The binding site on the anaerobic ribonucleoside-triphosphate reductase-activating protein, from Bacillaceae, poses a problem of mixed chemistry. Aromatic and aliphatic side chains lie among acidic and basic ones, spread over helices, strands and loops, so a nanobody must cover greasy patches without stranding the charges beside them. The structures here are computed, and every effect comes from comparing predicted interfaces rather than from measurement.

Target sequence: MMEIARVLSIYHDSVVDGEGLRTVIFFAGCPHYCKGCHNPRSWNIRNGREMDVQQIVKEAWNPLTDITLSGGDPFFQAEAAASVARQLKELGKNIWAYTGWTIEELRENKDPHQLELLKYVDVLVDGPFILAERDLTLSFRGSRNQRIIEMGNE

Starting nanobody sequence: QVQLVESGGGLVQAGGSLRLSCAASRRASSLKIMAWFRQAPGKEREFVAKIRLSDGTTTYGDSVKGRFTISRDNAEYLVYLQMDSLKPEDTAVYYCAATYPYDGYTNENFYAYWGQGTQVTVSS

Here is the predicted structure of the unmutated complex.
Amino acid sequence: MMEIARVLSIYHDSVVDGEGLRTVIFFAGCPHYCKGCHNPRSWNIRNGREMDVQQIVKEAWNPLTDITLSGGDPFFQAEAAASVARQLKELGKNIWAYTGWTIEELRENKDPHQLELLKYVDVLVDGPFILAERDLTLSFRGSRNQRIIEMGNE
Amino acid sequence: QVQLVESGGGLVQAGGSLRLSCAASRRASSLKIMAWFRQAPGKEREFVAKIRLSDGTTTYGDSVKGRFTISRDNAEYLVYLQMDSLKPEDTAVYYCAATYPYDGYTNENFYAYWGQGTQVTVSS
Repeated sequence: MMEIARVLSIYHDSVVDGEGLRTVIFFAGCPHYCKGCHNPRSWNIRNGREMDVQQIVKEAWNPLTDITLSGGDPFFQAEAAASVARQLKELGKNIWAYTGWTIEELRENKDPHQLELLKYVDVLVDGPFILAERDLTLSFRGSRNQRIIEMGNE
Repeated sequence: QVQLVESGGGLVQAGGSLRLSCAASRRASSLKIMAWFRQAPGKEREFVAKIRLSDGTTTYGDSVKGRFTISRDNAEYLVYLQMDSLKPEDTAVYYCAATYPYDGYTNENFYAYWGQGTQVTVSS
């Protein structure tokens, strides 16, 4: 049995995708279809390349950075994303994740893999991008409806 | 890389039956849903059926409900489409597809892997 995912890119040394210097894993696939989306190419899961989870972890390793899960929506590929997050967390990394679902929706979806992924996320940025709520002054969010949630208080 | 291979297509008379098979070239636990779509000449690709590999939960398109049955092998990476009471309107290329979300979707755009298709022709 192999764990695989569709990945758009792995981008090192970001300062805009969460607090600190981060390596960002951009997963393909997004079901939200937000109006004004910054990356509509991410919606189609076939735009990502197939990667084994071990390869993702290896390519995402960086001694100077922590990790952000982003792209389309990493919760669209929740089992593979959870395995990546678990392995990187075992290597001492802080994990941020972006999702177009709300945390309430993720808890009610009854997808056991989405719940598993949440266990490894230290900070969740939840909610869809809403163009009418766009605010260019926000850190780490595009629109005012989105929330930055510290998961360690659970 | 994962490849899906369909088999079992062919020519059958109206009222007849046919069984399609789909096999993945590699077992990949991350794929949660396998599905069948079909496309008749000059028409858009249409959802036929999907099955969740973990528990066998199925969903059918309205045009095939009651006539077609999707099922899986104990191995969970071999999927069948049993097609009964076939009509000329069922003539199409049938495609196997697979994807990651636990619930899956009927929208073809959310499927990550596709087979090359197998022709089914139903004569009157």

Residues are numbered sequentially along each chain, not by an antibody scheme. All edits are to the nanobody.

## Round 1: Y111R

Y111R alters a CDR3 tyrosine whose backbone hydrogen-bonds to target R46. The variant ranks far worse than the starting design and is dropped. The model cannot place it with confidence. The tyrosine ring may help shape the loop, and a positive charge near target R46 could add repulsion.

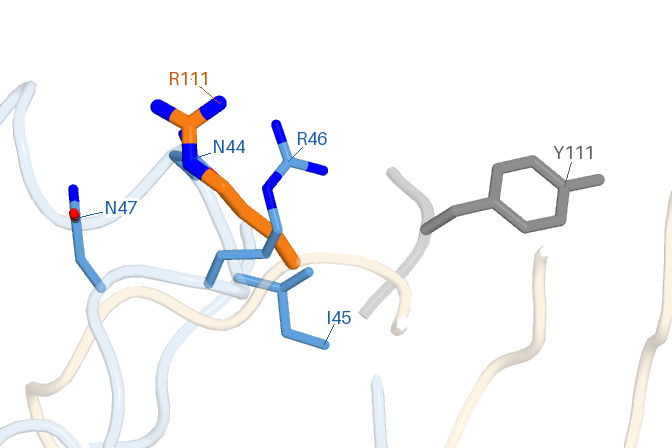
Y111R overlaid on the earlier pose near target I45 and R46, with the old side chain gray, the new one orange and target residues blue. In every panel, a dashed line is a polar contact in that particular model; the text goes by what most predictions agree on, which may be fewer bonds.

## Round 2: F110W

In CDR3, F110W enlarges a ring that rests against target P31, Y33 and F76. The result is a much poorer predicted binder, and F110 stays. No reliable pose emerges, perhaps because this hydrophobic patch fits a phenyl ring but has no room for an indole.

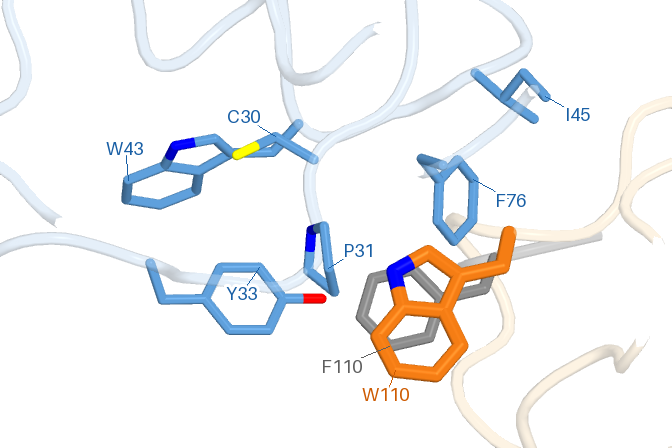
F110W with target P31, Y33 and F76.

## Round 3: D103T

D103T replaces a CDR3 aspartate that only grazes target N109. By the model, the variant is far less likely to bind, so it is set aside. Its placement is uncertain, and so faint an original contact does not explain the loss. Threonine's branching near the backbone may disturb the loop.

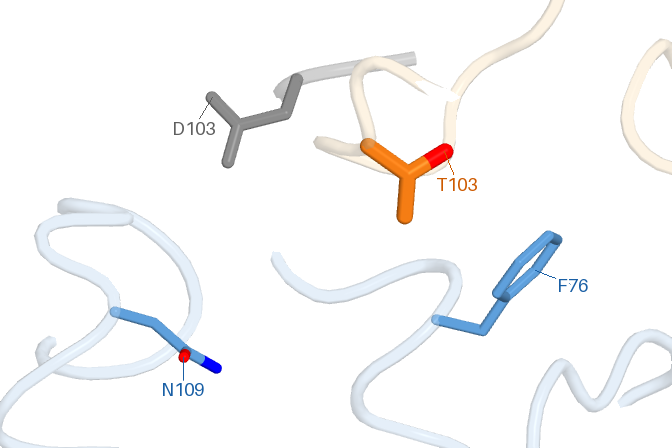
D103T overlaid on the earlier pose, with target F76 and N109.

## Round 4: S30G

S30G removes a CDR1 side chain that lies against target I4 and hydrogen-bonds to its backbone. The edit is expected to reduce affinity sharply and is not kept. The model finds no convincing arrangement for the pair. Glycine lacks the hydroxyl and adds flexibility, which probably loosens the hold of CDR1 on the target strand.

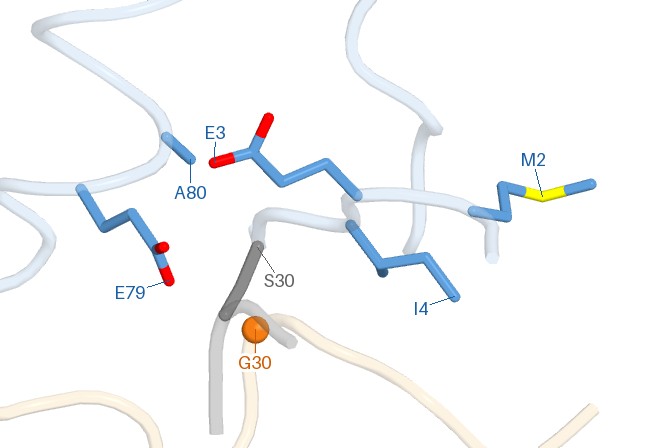
S30G beside target I4, E79 and A80.

## Round 5: N107D

The CDR3 edit N107D turns an amide at the fringe of target Y33 into a carboxylate. It ranks far below the starting design, which remains the best design so far. No trustworthy pose is available to explain this, though a negative charge may be costly to shield from water beside the target's ring.

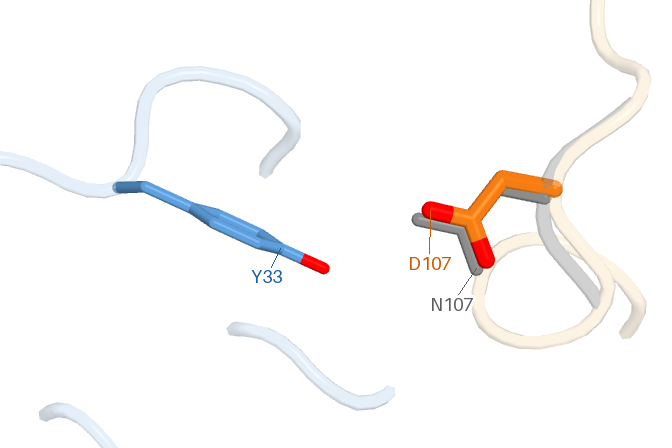
N107D overlaid on the earlier pose, next to target Y33.

## Round 6: Y100M

Y100M changes a CDR3 tyrosine that packs against target I4, A5, R6, I45 and Q77. The variant is a better predicted binder and becomes the best design so far.

Methionine keeps contact with target R6 and Q77, and other nanobody residues adjust. The backbone of S30 gains a hydrogen bond to target E79, A112 trades its backbone hydrogen bond to target R6 for packing, and Y113 stops packing on that arginine. A flexible, nonpolar chain may fill this space with less strain than a rigid ring, letting the loops settle.

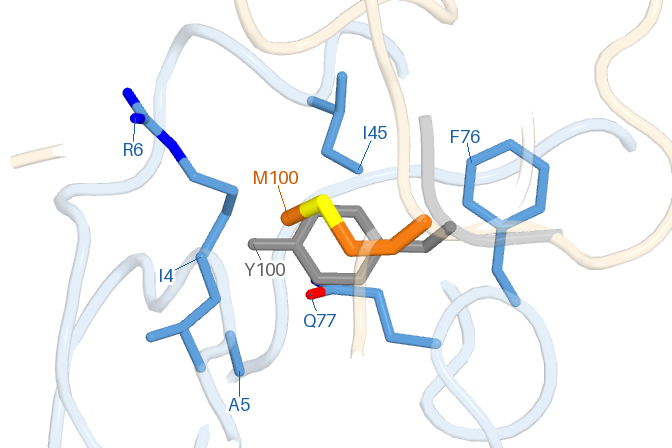
Y100M among target I4, A5, R6, I45 and Q77.

## Round 7: N107H

N107H targets the CDR3 asparagine that, with M100 in place, hydrogen-bonds to target Y33. The ranking is essentially unchanged, and N107 is retained. Histidine merely brushes Y33, while nanobody framework residue W114 gains contact with target R46. The hydrogen bond thus seems dispensable or offset. Together with N107D, this suggests that staying neutral matters more here, although the two edits are made on different backgrounds.

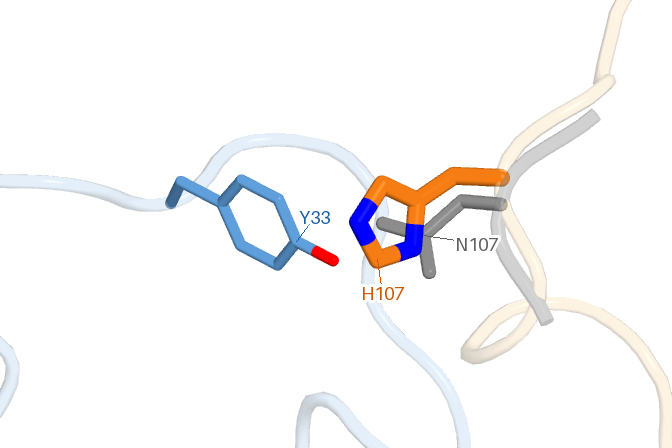
N107H next to target Y33.

## Round 8: Y102K

Y102K puts lysine in place of a CDR3 tyrosine lying on target D111 and P112. Binding is less likely, by the model, and the edit is discarded.

Lysine touches target D111 without forming a salt bridge and loses P112. Nanobody W114 meets target R46, but S30 loses its bond to target E79 and K32 its packing on target H113. A flat ring against proline appears to be worth more than an opposite charge near the aspartate.

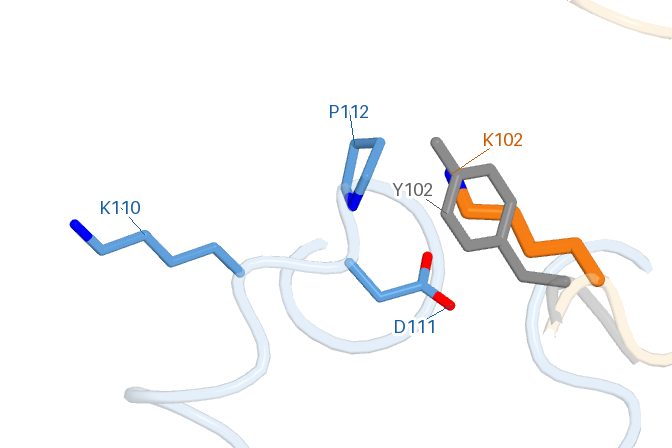
Y102K with target K110, D111 and P112.

## Round 9: D103N

D103N neutralizes the CDR3 aspartate, which has no lasting target contact in the best design so far. This edit is expected to enhance affinity and is carried forward with Y100M.

Asparagine hydrogen-bonds to the backbone of target N109. Nanobody Y102 extends its packing to target H113, and W114 rests on target R46. The amide probably helps by offering a hydrogen-bond donor while keeping the shape of aspartate. Losing the charge may not suffice, since neutral threonine fares badly on the starting design.

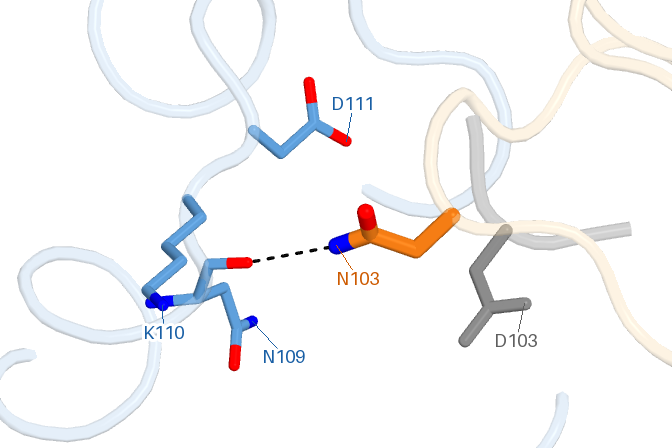
D103N near target N109, K110 and D111.

## Round 10: Y111G

Y111G strips the side chain from a CDR3 position that now only skims target I45 and R46. The design ranks far worse, so the tyrosine stays. As with arginine, the model gives no dependable pose. Both losses fit the idea that the ring supports the conformation of CDR3, a role that target contacts alone would not reveal.

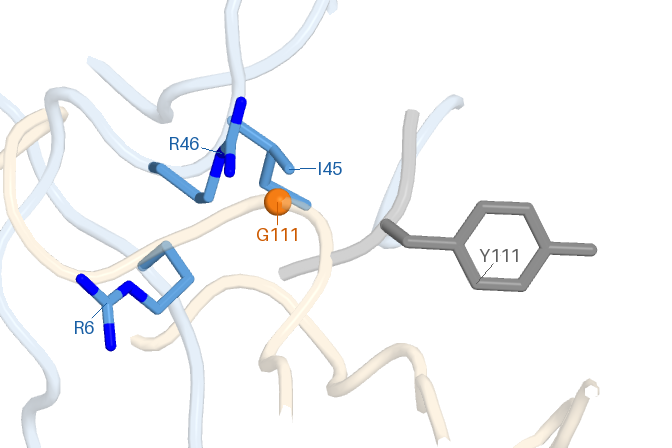
Y111G overlaid on the earlier pose, with target R6, I45 and R46.

## Round 11: P101F

P101F exchanges a CDR3 proline that sits against target F76 for an aromatic residue. A much poorer predicted binder results, and the edit is rejected.

Phenylalanine keeps target F76 and reaches target W101, but nanobody S30 loses its bond to target E79 and M100 its packing on target Q77. Extra bulk, or the loss of proline's backbone restraint, may shift the loops at a cost that outweighs the new contact.

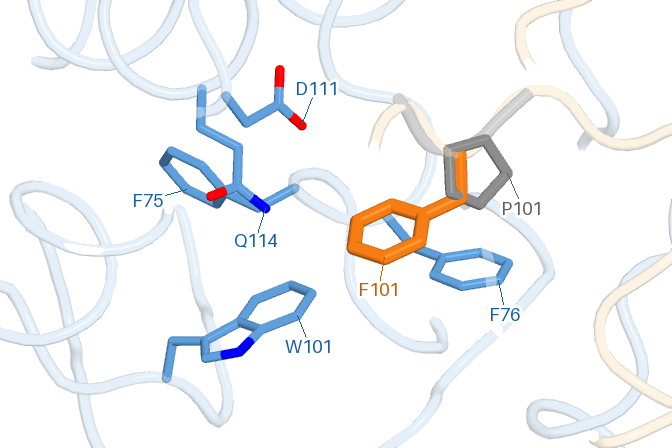
P101F with target F76 and W101.

## Round 12: K32Y

In CDR1, K32Y replaces a lysine that packs on target E79 and H113 and forms a salt bridge with E79. The model makes this variant far less likely to bind, and K32 is kept. The complex has no well-defined pose. Tyrosine cannot supply the ion pair, and its ring may crowd the glutamate.

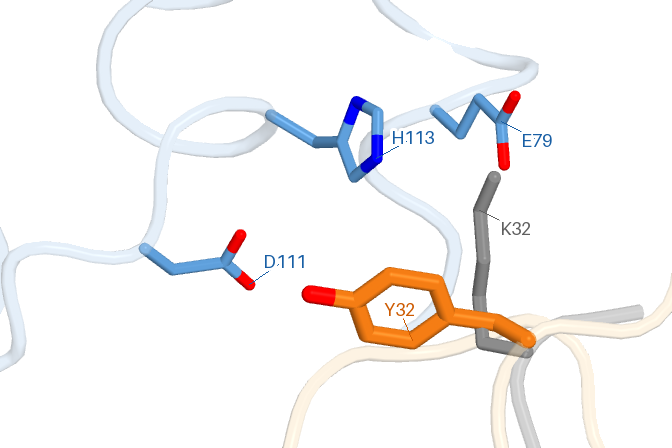
K32Y facing target E79, D111 and H113.

## Round 13: A112V

A112V enlarges a CDR3 alanine tucked against target R6 and I45. A large drop in affinity is expected, so the edit goes no further. Valine holds both contacts and adds target R46, yet nanobody S30 loses its bond to target E79. The branched side chain may act as a wedge, nudging the nanobody out of position.

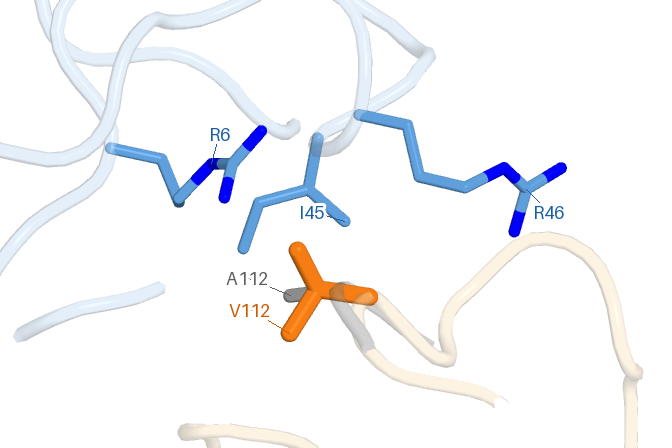
A112V with target R6, I45 and R46.

## Round 14: M100S

M100S shortens the CDR3 methionine, which in the best design so far packs on target I4, R6 and Q77. It ranks much worse, and methionine remains. Serine makes only glancing contact with target I45, F76 and Q77. The gain from Y100M is therefore unlikely to reflect smaller size alone, as the space seems to need nonpolar filling.

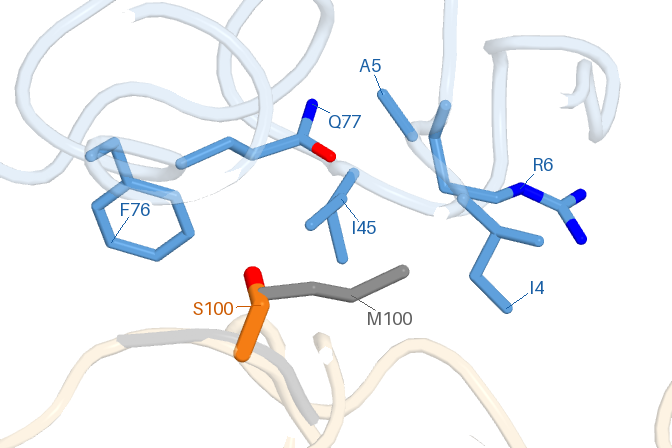
M100S among target I4, R6, I45, F76 and Q77.

## Round 15: A112D

A112D brings a negative charge to the CDR3 alanine that contacts target R6 and I45. Predicted binding is far poorer, and the edit is not adopted. Despite the nearby arginines, the model settles on no clear pose. Since valine also does badly, limited room is the likeliest shared cause, perhaps compounded by burying a charge against isoleucine.

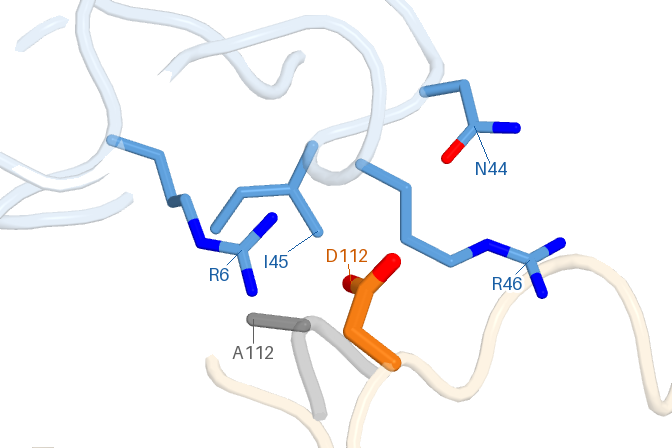
A112D near target R6, I45 and R46.

## The final design and the target's preferences

The best design overall is Y100M/D103N. It ranks far better than the start, and its interface is predicted with confidence.

Final nanobody sequence: QVQLVESGGGLVQAGGSLRLSCAASRRASSLKIMAWFRQAPGKEREFVAKIRLSDGTTTYGDSVKGRFTISRDNAEYLVYLQMDSLKPEDTAVYYCAATMPYNGYTNENFYAYWGQGTQVTVSS

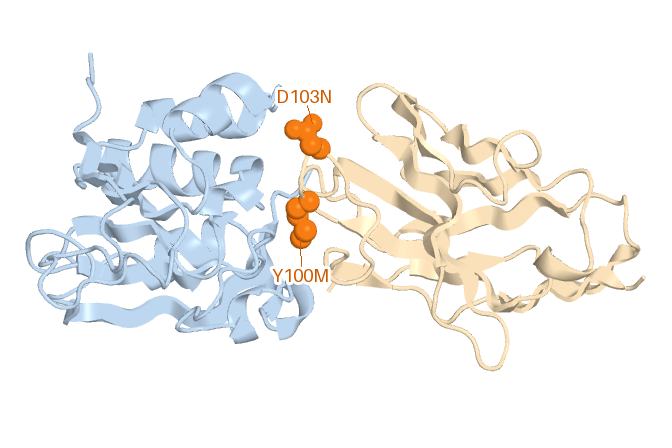
The final complex, with the target pale blue, the nanobody pale orange and the Y100M/D103N side chains as orange spheres.

The predictions favor a CDR1 that follows the target's N-terminal segment. Nanobody R27 and S29 pair with the backbone of target M2, and R26 forms a salt bridge with target E50, although no edit tests these residues. The edits do support a small hydroxyl at nanobody position 30 for the backbone of target I4, and lysine at position 32 for target E79.

In CDR3, the model prefers a flexible, nonpolar side chain at position 100, against target I4, R6 and Q77, and an amide at 103, bonding to the backbone of target N109. It favors proline at 101 on target F76, tyrosine at 102 on target P112, and phenylalanine at 110 on target P31, Y33 and F76. Position 112 does best as a small alanine beside target R6 and I45, position 107 accepts asparagine or histidine, and tyrosine at 111 appears valuable despite little direct contact.

The predictions argue against extra bulk at nanobody positions 101, 110 and 112, against cutting back 30, 100 or 111, and against acids at 107 and 112. On this surface, a close fit is expected to count for more than added contacts or a charge placed near its opposite.